# A helical minibinder against Na(+)-translocating NADH-quinone reductase subunit B

Target sequence: MKISLTKLEKCVAIDKLIIHSLDLCLYQASVIIDGDEYFVCHDDGNFLRTHSLIDIQKYCRNLKVRERVLRQESAYDEMVGGPSKTESNAMEVPLKDHELY

Starting binder sequence: GPSMTVEENSKLVLAIRFEFKGKYERSMREGVTEEGLEALRRIYRRLLAALAEVEMYEPTEDSEQLHLDILVAKFMFEAQIAKLERMQ

This is the structural model for those sequences.
Amino acid sequence: MKISLTKLEKCVAIDKLIIHSLDLCLYQASVIIDGDEYFVCHDDGNFLRTHSLIDIQKYCRNLKVRERVLRQESAYDEMVGGPSKTESNAMEVPLKDHELY
Amino acid sequence: GPSMTVEENSKLVLAIRFEFKGKYERSMREGVTEEGLEALRRIYRRLLAALAEVEMYEPTEDSEQLHLDILVAKFMFEAQIAKLERMQ
């Protein structure tokens, strides 16, 4: 499921913004709205993707969200002798809203 | 104090990450060599220097986001180097 950044900026109740750390050089964003996950896209339908956390947070700066997290899912599969990958292996770190600085 | 700004360090870190990615992907595709591993270890040490820089910054939105960006990269570099070492 996709949702445009333009539509999200008009939304008043986004439950969660998830910044996904993909690969060594890519970030992507999704939101949770009423239990459903939507990946953020541009108006042309292309996914929002950046090379830095600063840049993707700038795009998402004006979204009204209840919580923001950074998620890294793939690190566990790269480790020697680690347990089998499951969804519970994802690392999530809370992110602060820009107004809290 | 720090020798570069948050913005300058952010650009440096991005270059470090792209360089590491390219060499890591080459090693996975073409095979692991000691020369390739040492090149990746040198890039990793450059990331650690960038991390040391960011730890001197005043906490701002940008500096804390850069710090997290570097910590994610550090974790990935370590895992990927370890993976290549196992393949040797």

The target was Na(+)-translocating NADH-quinone reductase subunit B, and the binder was an 88-residue protein that met it with helices 1 and 3. Helix 1 lay against target D23, L24, C25 and H51. Helix 3 ran from target R61, K96 and Y101, across a hydrophobic patch formed by L53, I54, L70 and V93, and on to L24, A75 and E78.

All structures and outcomes here were computed rather than measured, with each effect derived by comparing predicted interfaces. Every variant was built on the best design so far and judged against it, and swaps always refer to binder positions.

## The C-terminal half of helix 3

With the starting design as the baseline, A82S left predicted affinity about where it was. Neither alanine nor serine at this helix 3 position made a consistent contact with the target, so the added hydroxyl had no obvious partner. Elsewhere, binder D62 came against target I54 and binder F75 left target A75. The swap was not kept.

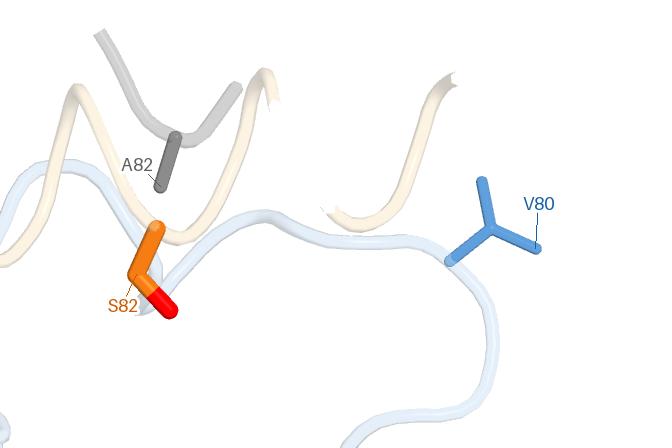
A82S near target V80, with the old side chain in gray, the new one in orange and target residues in blue. In every panel, a dashed line is a polar contact in that particular model; the discussion ignores those that don't recur across predictions.

Once F77M went in, the starting design was far outperformed as a predicted binder. Both side chains rested on target L24, while the neighboring binder M76 traded its contact with target A75 for one with D23. The contacts say little about why the gain was so large, but a flexible chain may fit around L24 more easily than a rigid ring. This variant became the best design so far.

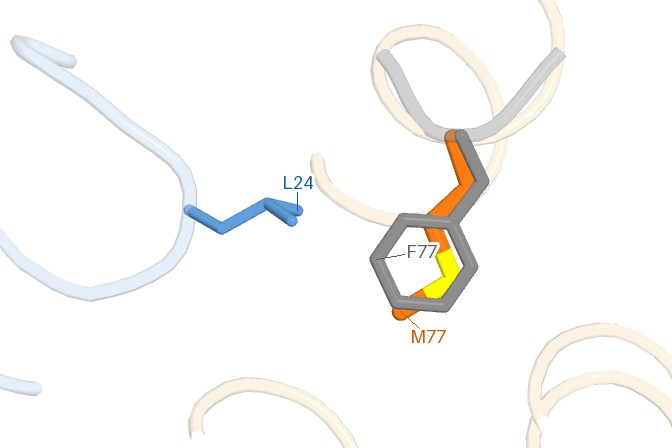
F77M beside target L24.

## Charged side chains across the interface

E61Q appeared detrimental to modelled binding and was dropped. At the start of helix 3, binder E61 had formed a salt bridge with target R61 while lying against H98 and Y101. Glutamine, which is nearly the same shape, kept the ring contacts but lost the bridge, so the missing charge was the likely cost. A new contact between binder V72 and target L70 did not compensate.

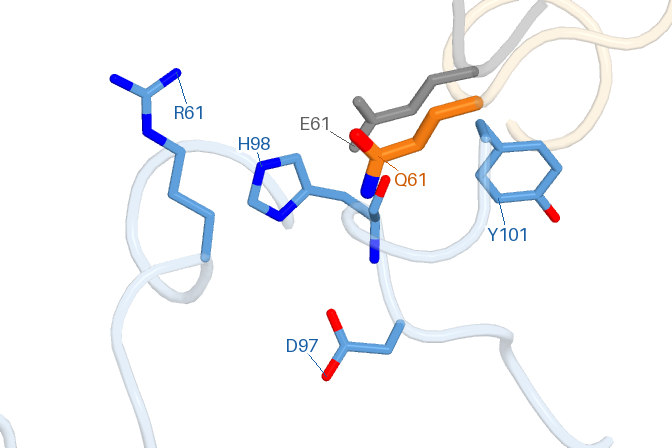
E61Q among target R61, D97, H98 and Y101.

When the binder acquired D69N, the complex was predicted to be far less stable, and the swap was discarded. Binder D69, midway along helix 3, had sat against target Y27 and L53, hydrogen bonding to Y27 and to the L53 backbone. The asparagine variant could not be placed reliably on the target. L53 begins a target helix, where exposed backbone NH groups generally welcome a negative charge, and a neutral amide may have been a poor substitute there.

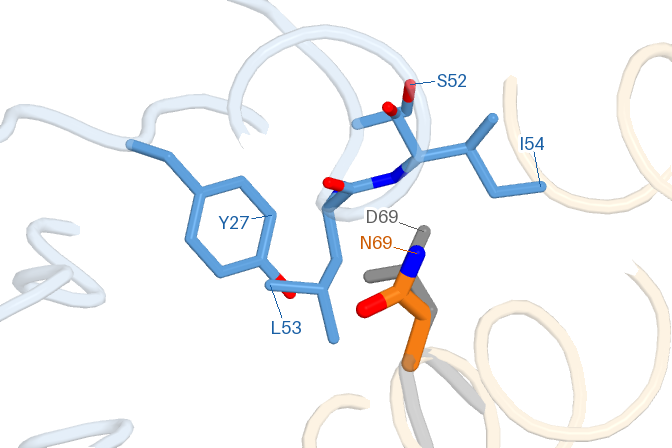
D69N, laid onto the earlier design's pose, with target Y27, S52, L53 and I54.

Relative to the best design so far, K21W sharply lowered predicted affinity. Binder K21 had reached from helix 1 past target C25 to a salt bridge with D23. Tryptophan gave no trustworthy arrangement of the complex, leaving no new contacts to inspect. It removed the charge and added a bulky ring, and either could have been responsible. Lysine stayed.

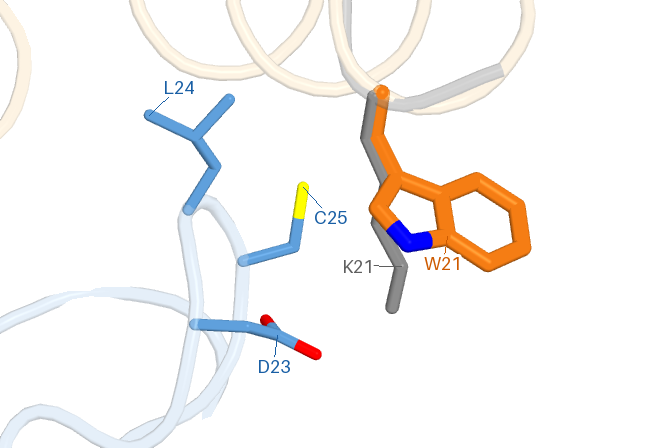
K21W, superimposed on the earlier design's pose, with target D23, L24 and C25.

With D69E in place, the best design so far was roughly matched in computed binding. Glutamate kept the contact with target L53 and the hydrogen bond to its backbone, gave up Y27 and picked up S52. Set beside the asparagine result, this suggested that the carboxylate mattered more than the bond to Y27. The swap was not taken into the next variant.

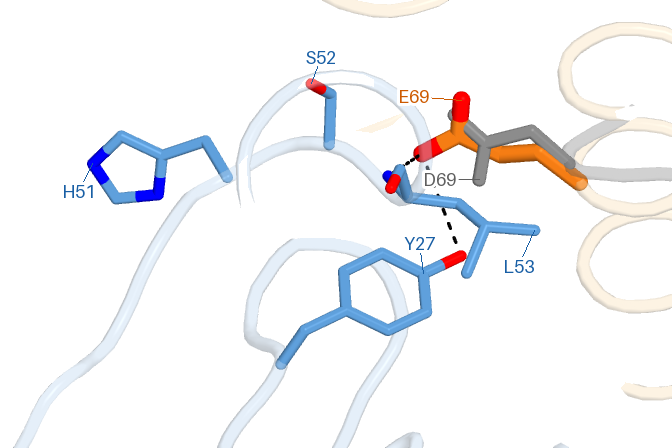
D69E with target Y27, H51, S52 and L53.

E61K looked severely detrimental to predicted binding and was rejected. Where glutamate had paired with target R61 and touched H98 and Y101, the lysine variant had no dependable placement at all. Repulsion from R61 is a reasonable inference, and it fits the order at this position: the acid ranked first, the neutral amide lower and the base much lower.

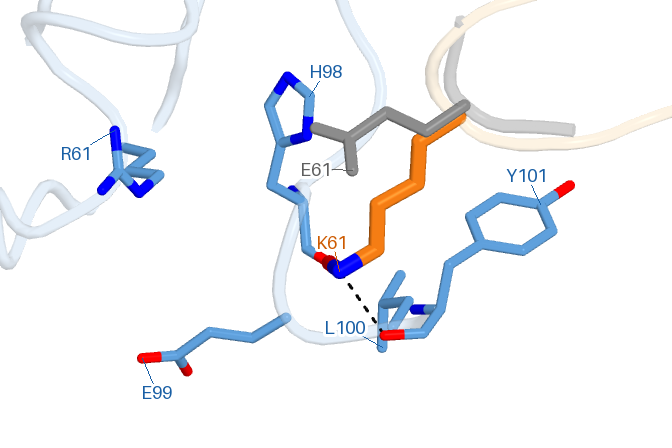
E61K with target R61, H98, E99, L100 and Y101.

## Around target H51, S52 and Q72

Given L14I+F75S, the modelled complex became more stable, and both swaps were carried forward. On helix 1, binder L14 had touched target H51, whereas isoleucine reached both H51 and S52. On helix 3, binder F75 had leaned on target Q72 and A75, whereas serine only grazed Q72. Binder D62 also gained a contact with target I54. A closer fit of the branched isoleucine against the target loop could explain the gain, as could removal of an awkward ring, but the pair did not separate these possibilities.

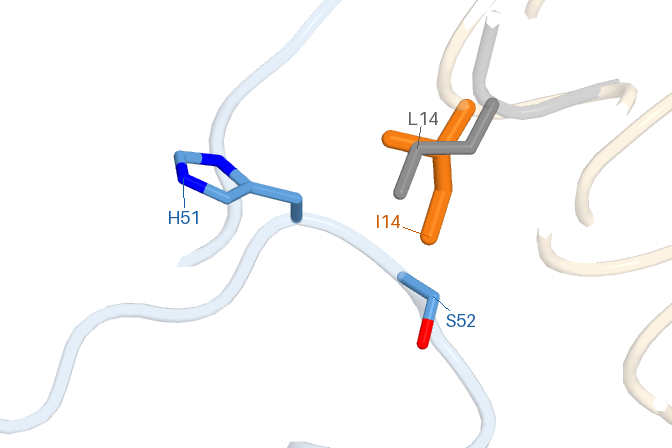
L14I beside target H51 and S52.

Against this new baseline, D69E raised predicted affinity and was kept. Glutamate again held the backbone hydrogen bond to target L53, added S52 and lost the hydrogen bond to Y27, but this time it stayed in contact with Y27. Binder R17 also gained target C25, and binder Q65 gained target L53. The same swap had been neutral earlier, so its value evidently depended on the rest of the binder, perhaps on I14 now touching the same target loop.

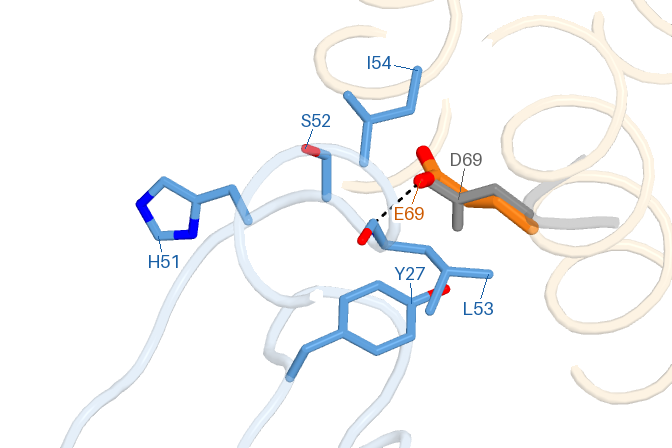
D69E with target Y27, H51, S52, L53 and I54.

After F18Q+S75F, the best design so far was about equalled as a predicted binder, and neither swap was retained. Glutamine at helix 1 position 18 kept target C25 but lost H51, and the restored F75 found no lasting contact where serine had brushed Q72. Binder R17 shifted from target C25 to a hydrogen bond with Y27, and binder E69 lost S52. Binder K21 still touched target D23 but without its salt bridge, a hint that the bridge alone did not explain the K21W result.

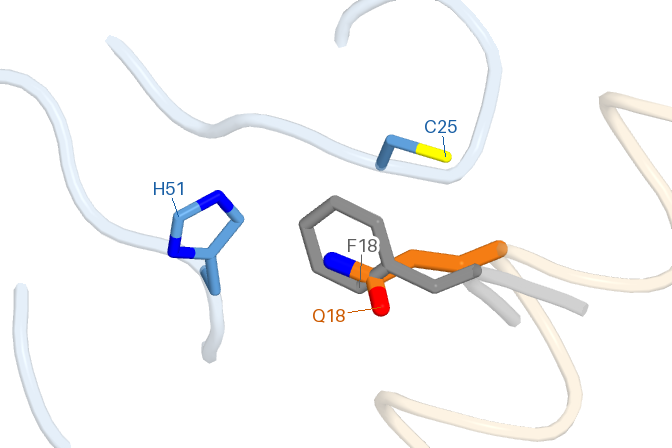
F18Q beside target C25 and H51.

S75N appeared inconsequential for computed binding. Asparagine turned serine's glancing contact with target Q72 into a hydrogen bond. Such bonds often gain little near a protein surface, because both partners give up water to form them, and that may have applied here. Serine was retained.

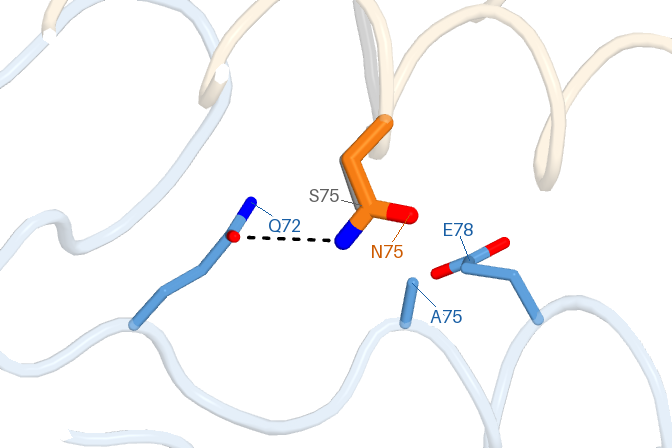
S75N with target Q72, A75 and E78.

## Target L24 and the edges of the site

With the binder carrying M77L, the complex was predicted to be about as stable as before. Leucine sat against target L24 as methionine had, and binder E69 gained a hydrogen bond to target Y27. Since leucine served equally well, the earlier gain at this position probably came from replacing the aromatic ring and owed little to sulfur itself. Methionine stayed.

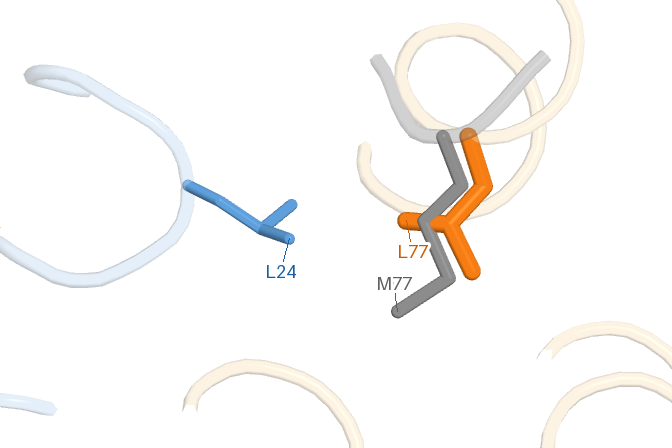
M77L beside target L24.

Compared with the best design so far, T60Y held predicted affinity at baseline and was not adopted. Position 60 lies in the binder loop just before helix 3, where threonine only skimmed target Y101. The much larger tyrosine did no more, so having an aromatic neighbor was not enough to produce useful stacking. Elsewhere, binder K21 made additional contact with target D23.

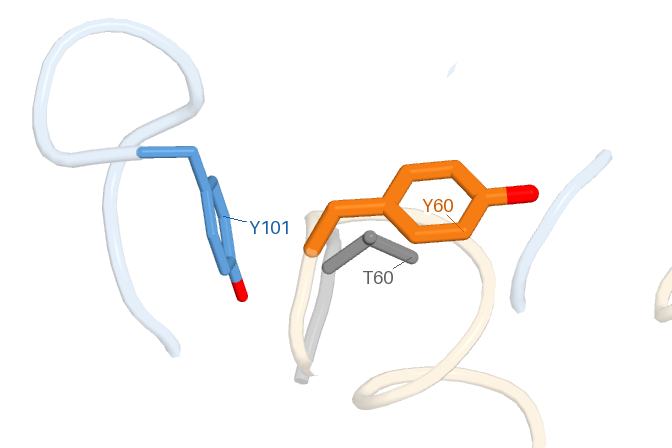
T60Y near target Y101.

When S10M went in, the best design so far remained the better predicted binder. Serine on helix 1 had been just within reach of target S52 and I54. Methionine made fuller contact with I54, and binder K21 again added contact with target D23. These contacts do not explain the loss, since a hydrophobic side chain meeting isoleucine would ordinarily look attractive. The swap was dropped.

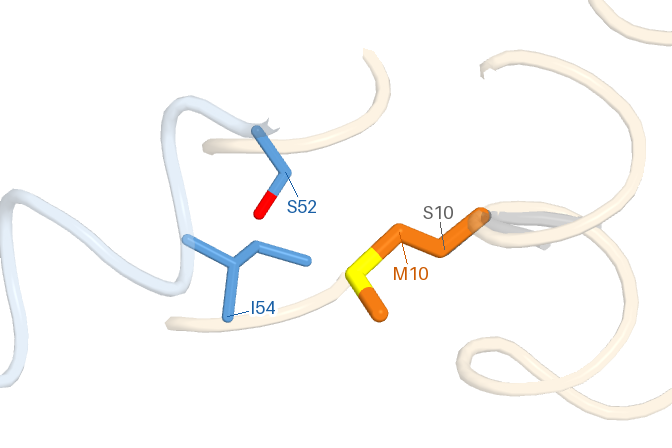
S10M near target S52 and I54.

## Polar contacts at the target's loops

R17K+E64M appeared strongly detrimental to modelled binding and was set aside. On helix 1, binder R17 had hydrogen bonded to the backbones of target L24 and H51. Lysine stayed against L24 and C25 and kept the L24 bond, but exchanged H51 for Y27. On helix 3, binder E64 had formed a salt bridge with target K96 beside Y101, while methionine touched L100 and Y101 with no bridge. Binder E61 also lost target H98, and binder Q65 lost I54. Either swap could have contributed, although those losses suggested a disturbance at the start of helix 3.

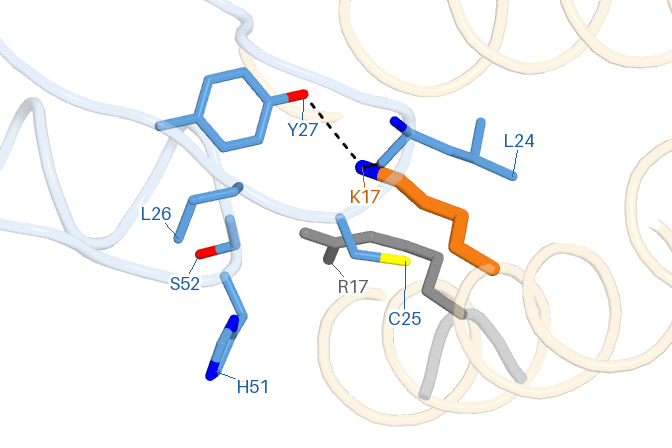
R17K with target L24, C25, Y27 and H51.

On acquiring S10N+R17A, the binder formed a complex of about the same predicted stability, and the pair was not kept. Asparagine at position 10 settled against target I54, which serine had only brushed. Alanine at 17 still touched target L24 and C25 but could not make arginine's hydrogen bonds. Binder F18 and K21 lost target C25, K21 added contact with D23, and binder E25 came close to the like-charged D23. Unless N10 was compensating, the arginine was dispensable, which makes E64M the likelier, though unproven, cause of the preceding loss.

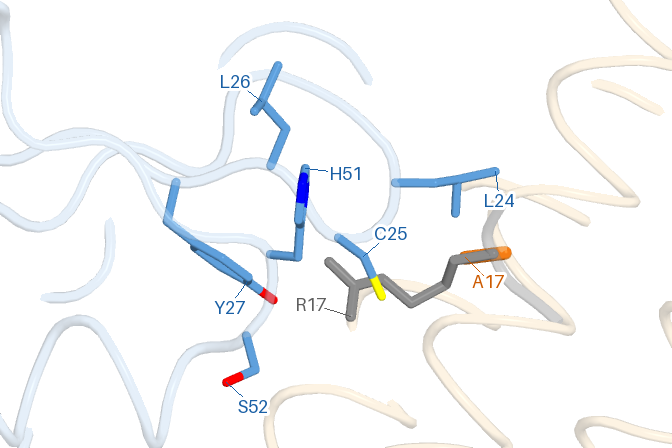
R17A with target L24, C25, Y27 and H51.

## The start of helix 3, from target I54 to Y101

Taking the best design so far as the baseline, Q65L raised predicted affinity and was carried forward. Glutamine and leucine touched the same target residues, L53, I54 and Q57, so the likely difference was chemical. Leucine can cover that largely hydrophobic surface without the cost of stripping water from an amide. Farther along helix 3, binder K83 also gained a salt bridge with target E78, which may have contributed.

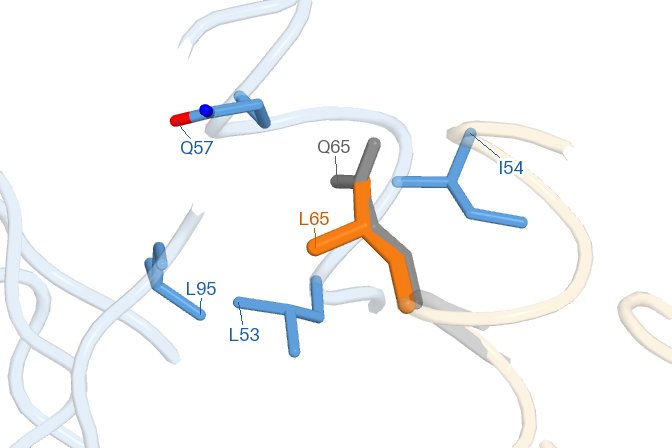
Q65L among target L53, I54, Q57 and L95.

With D62I+L65M introduced, the best design so far was by far the better predicted binder, and both swaps were discarded. Isoleucine at 62 kept aspartate's contact with target I54 and added Y101. Methionine at 65 kept leucine's partners and added target L100. However, binder E61 lost its salt bridge with target R61 and its contact with Y101, hydrogen bonding to H98 instead, and binder I14 left target H51. Disruption of the E61 bridge would fit the earlier results at that position, but neither swap could be blamed individually.

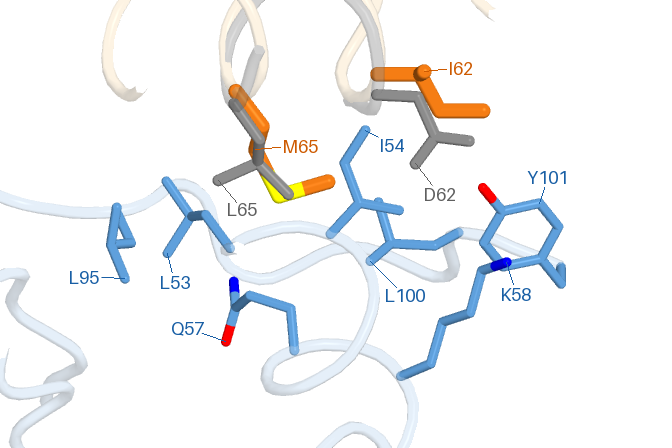
D62I+L65M with target L53, I54, Q57, L100 and Y101.

T60V seemed to make no real difference to predicted binding, and threonine stayed. Valine, similar in shape but without the hydroxyl, made the same marginal contact with target Y101. Binder E64 lost its hydrogen bond to Y101 at no apparent cost. Together with the tyrosine variant, this suggested that the loop position contributed little.

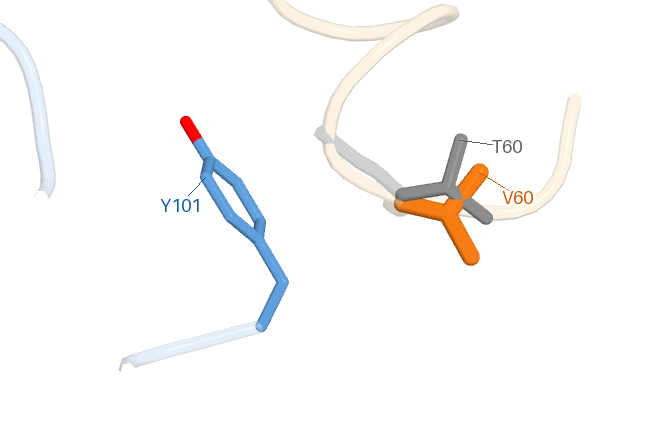
T60V near target Y101.

## The whole interface

The best design overall carried L14I+Q65L+D69E+F75S+F77M. It ranked far above the start in predicted binding, and its interface was modelled with confidence.

Final binder sequence: GPSMTVEENSKLVIAIRFEFKGKYERSMREGVTEEGLEALRRIYRRLLAALAEVEMYEPTEDSELLHLEILVAKSMMEAQIAKLERMQ

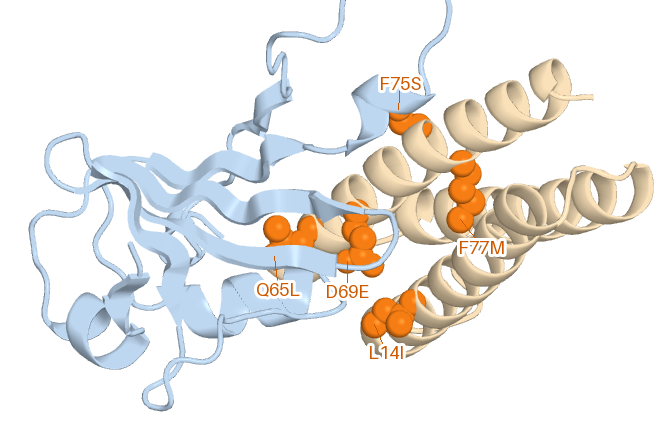
The whole final complex, with the target in pale blue, the binder in pale orange and the side chains that differ from the start as orange spheres.

The predictions favor a binder whose helix 3 combines well-placed acids with aliphatic side chains. The clearest preferences were for glutamate at binder position 61, opposite target R61, and a carboxylate at 69, against the target L53 backbone, where glutamate matched or beat aspartate depending on the background. Binder E64, opposite target K96, is probably worth keeping too, although it was never changed alone. Leucine was preferred to glutamine at 65, over target L53 and I54, and methionine or leucine suited 77, against target L24. Binder L68 and M76 also made hydrophobic contacts but were not varied.

On helix 1, the predictions favor keeping lysine at 21 near target D23. They also favor isoleucine at 14 by target H51 and S52, at least when introduced together with serine at 75. Binder positions 60, 75 and 82 tolerated single swaps, and 17 and 18 tolerated some changes made in pairs. The changes to avoid are neutralizing 61 or 69, reversing the charge at 61, placing tryptophan at 21 or methionine at 10, and the pairs R17K+E64M and D62I+L65M. Both pairs added hydrophobic contact near the start of helix 3 while losing a salt bridge there, so the predictions favor covering the target's hydrophobic patch in a way that leaves the neighboring charge pairs intact.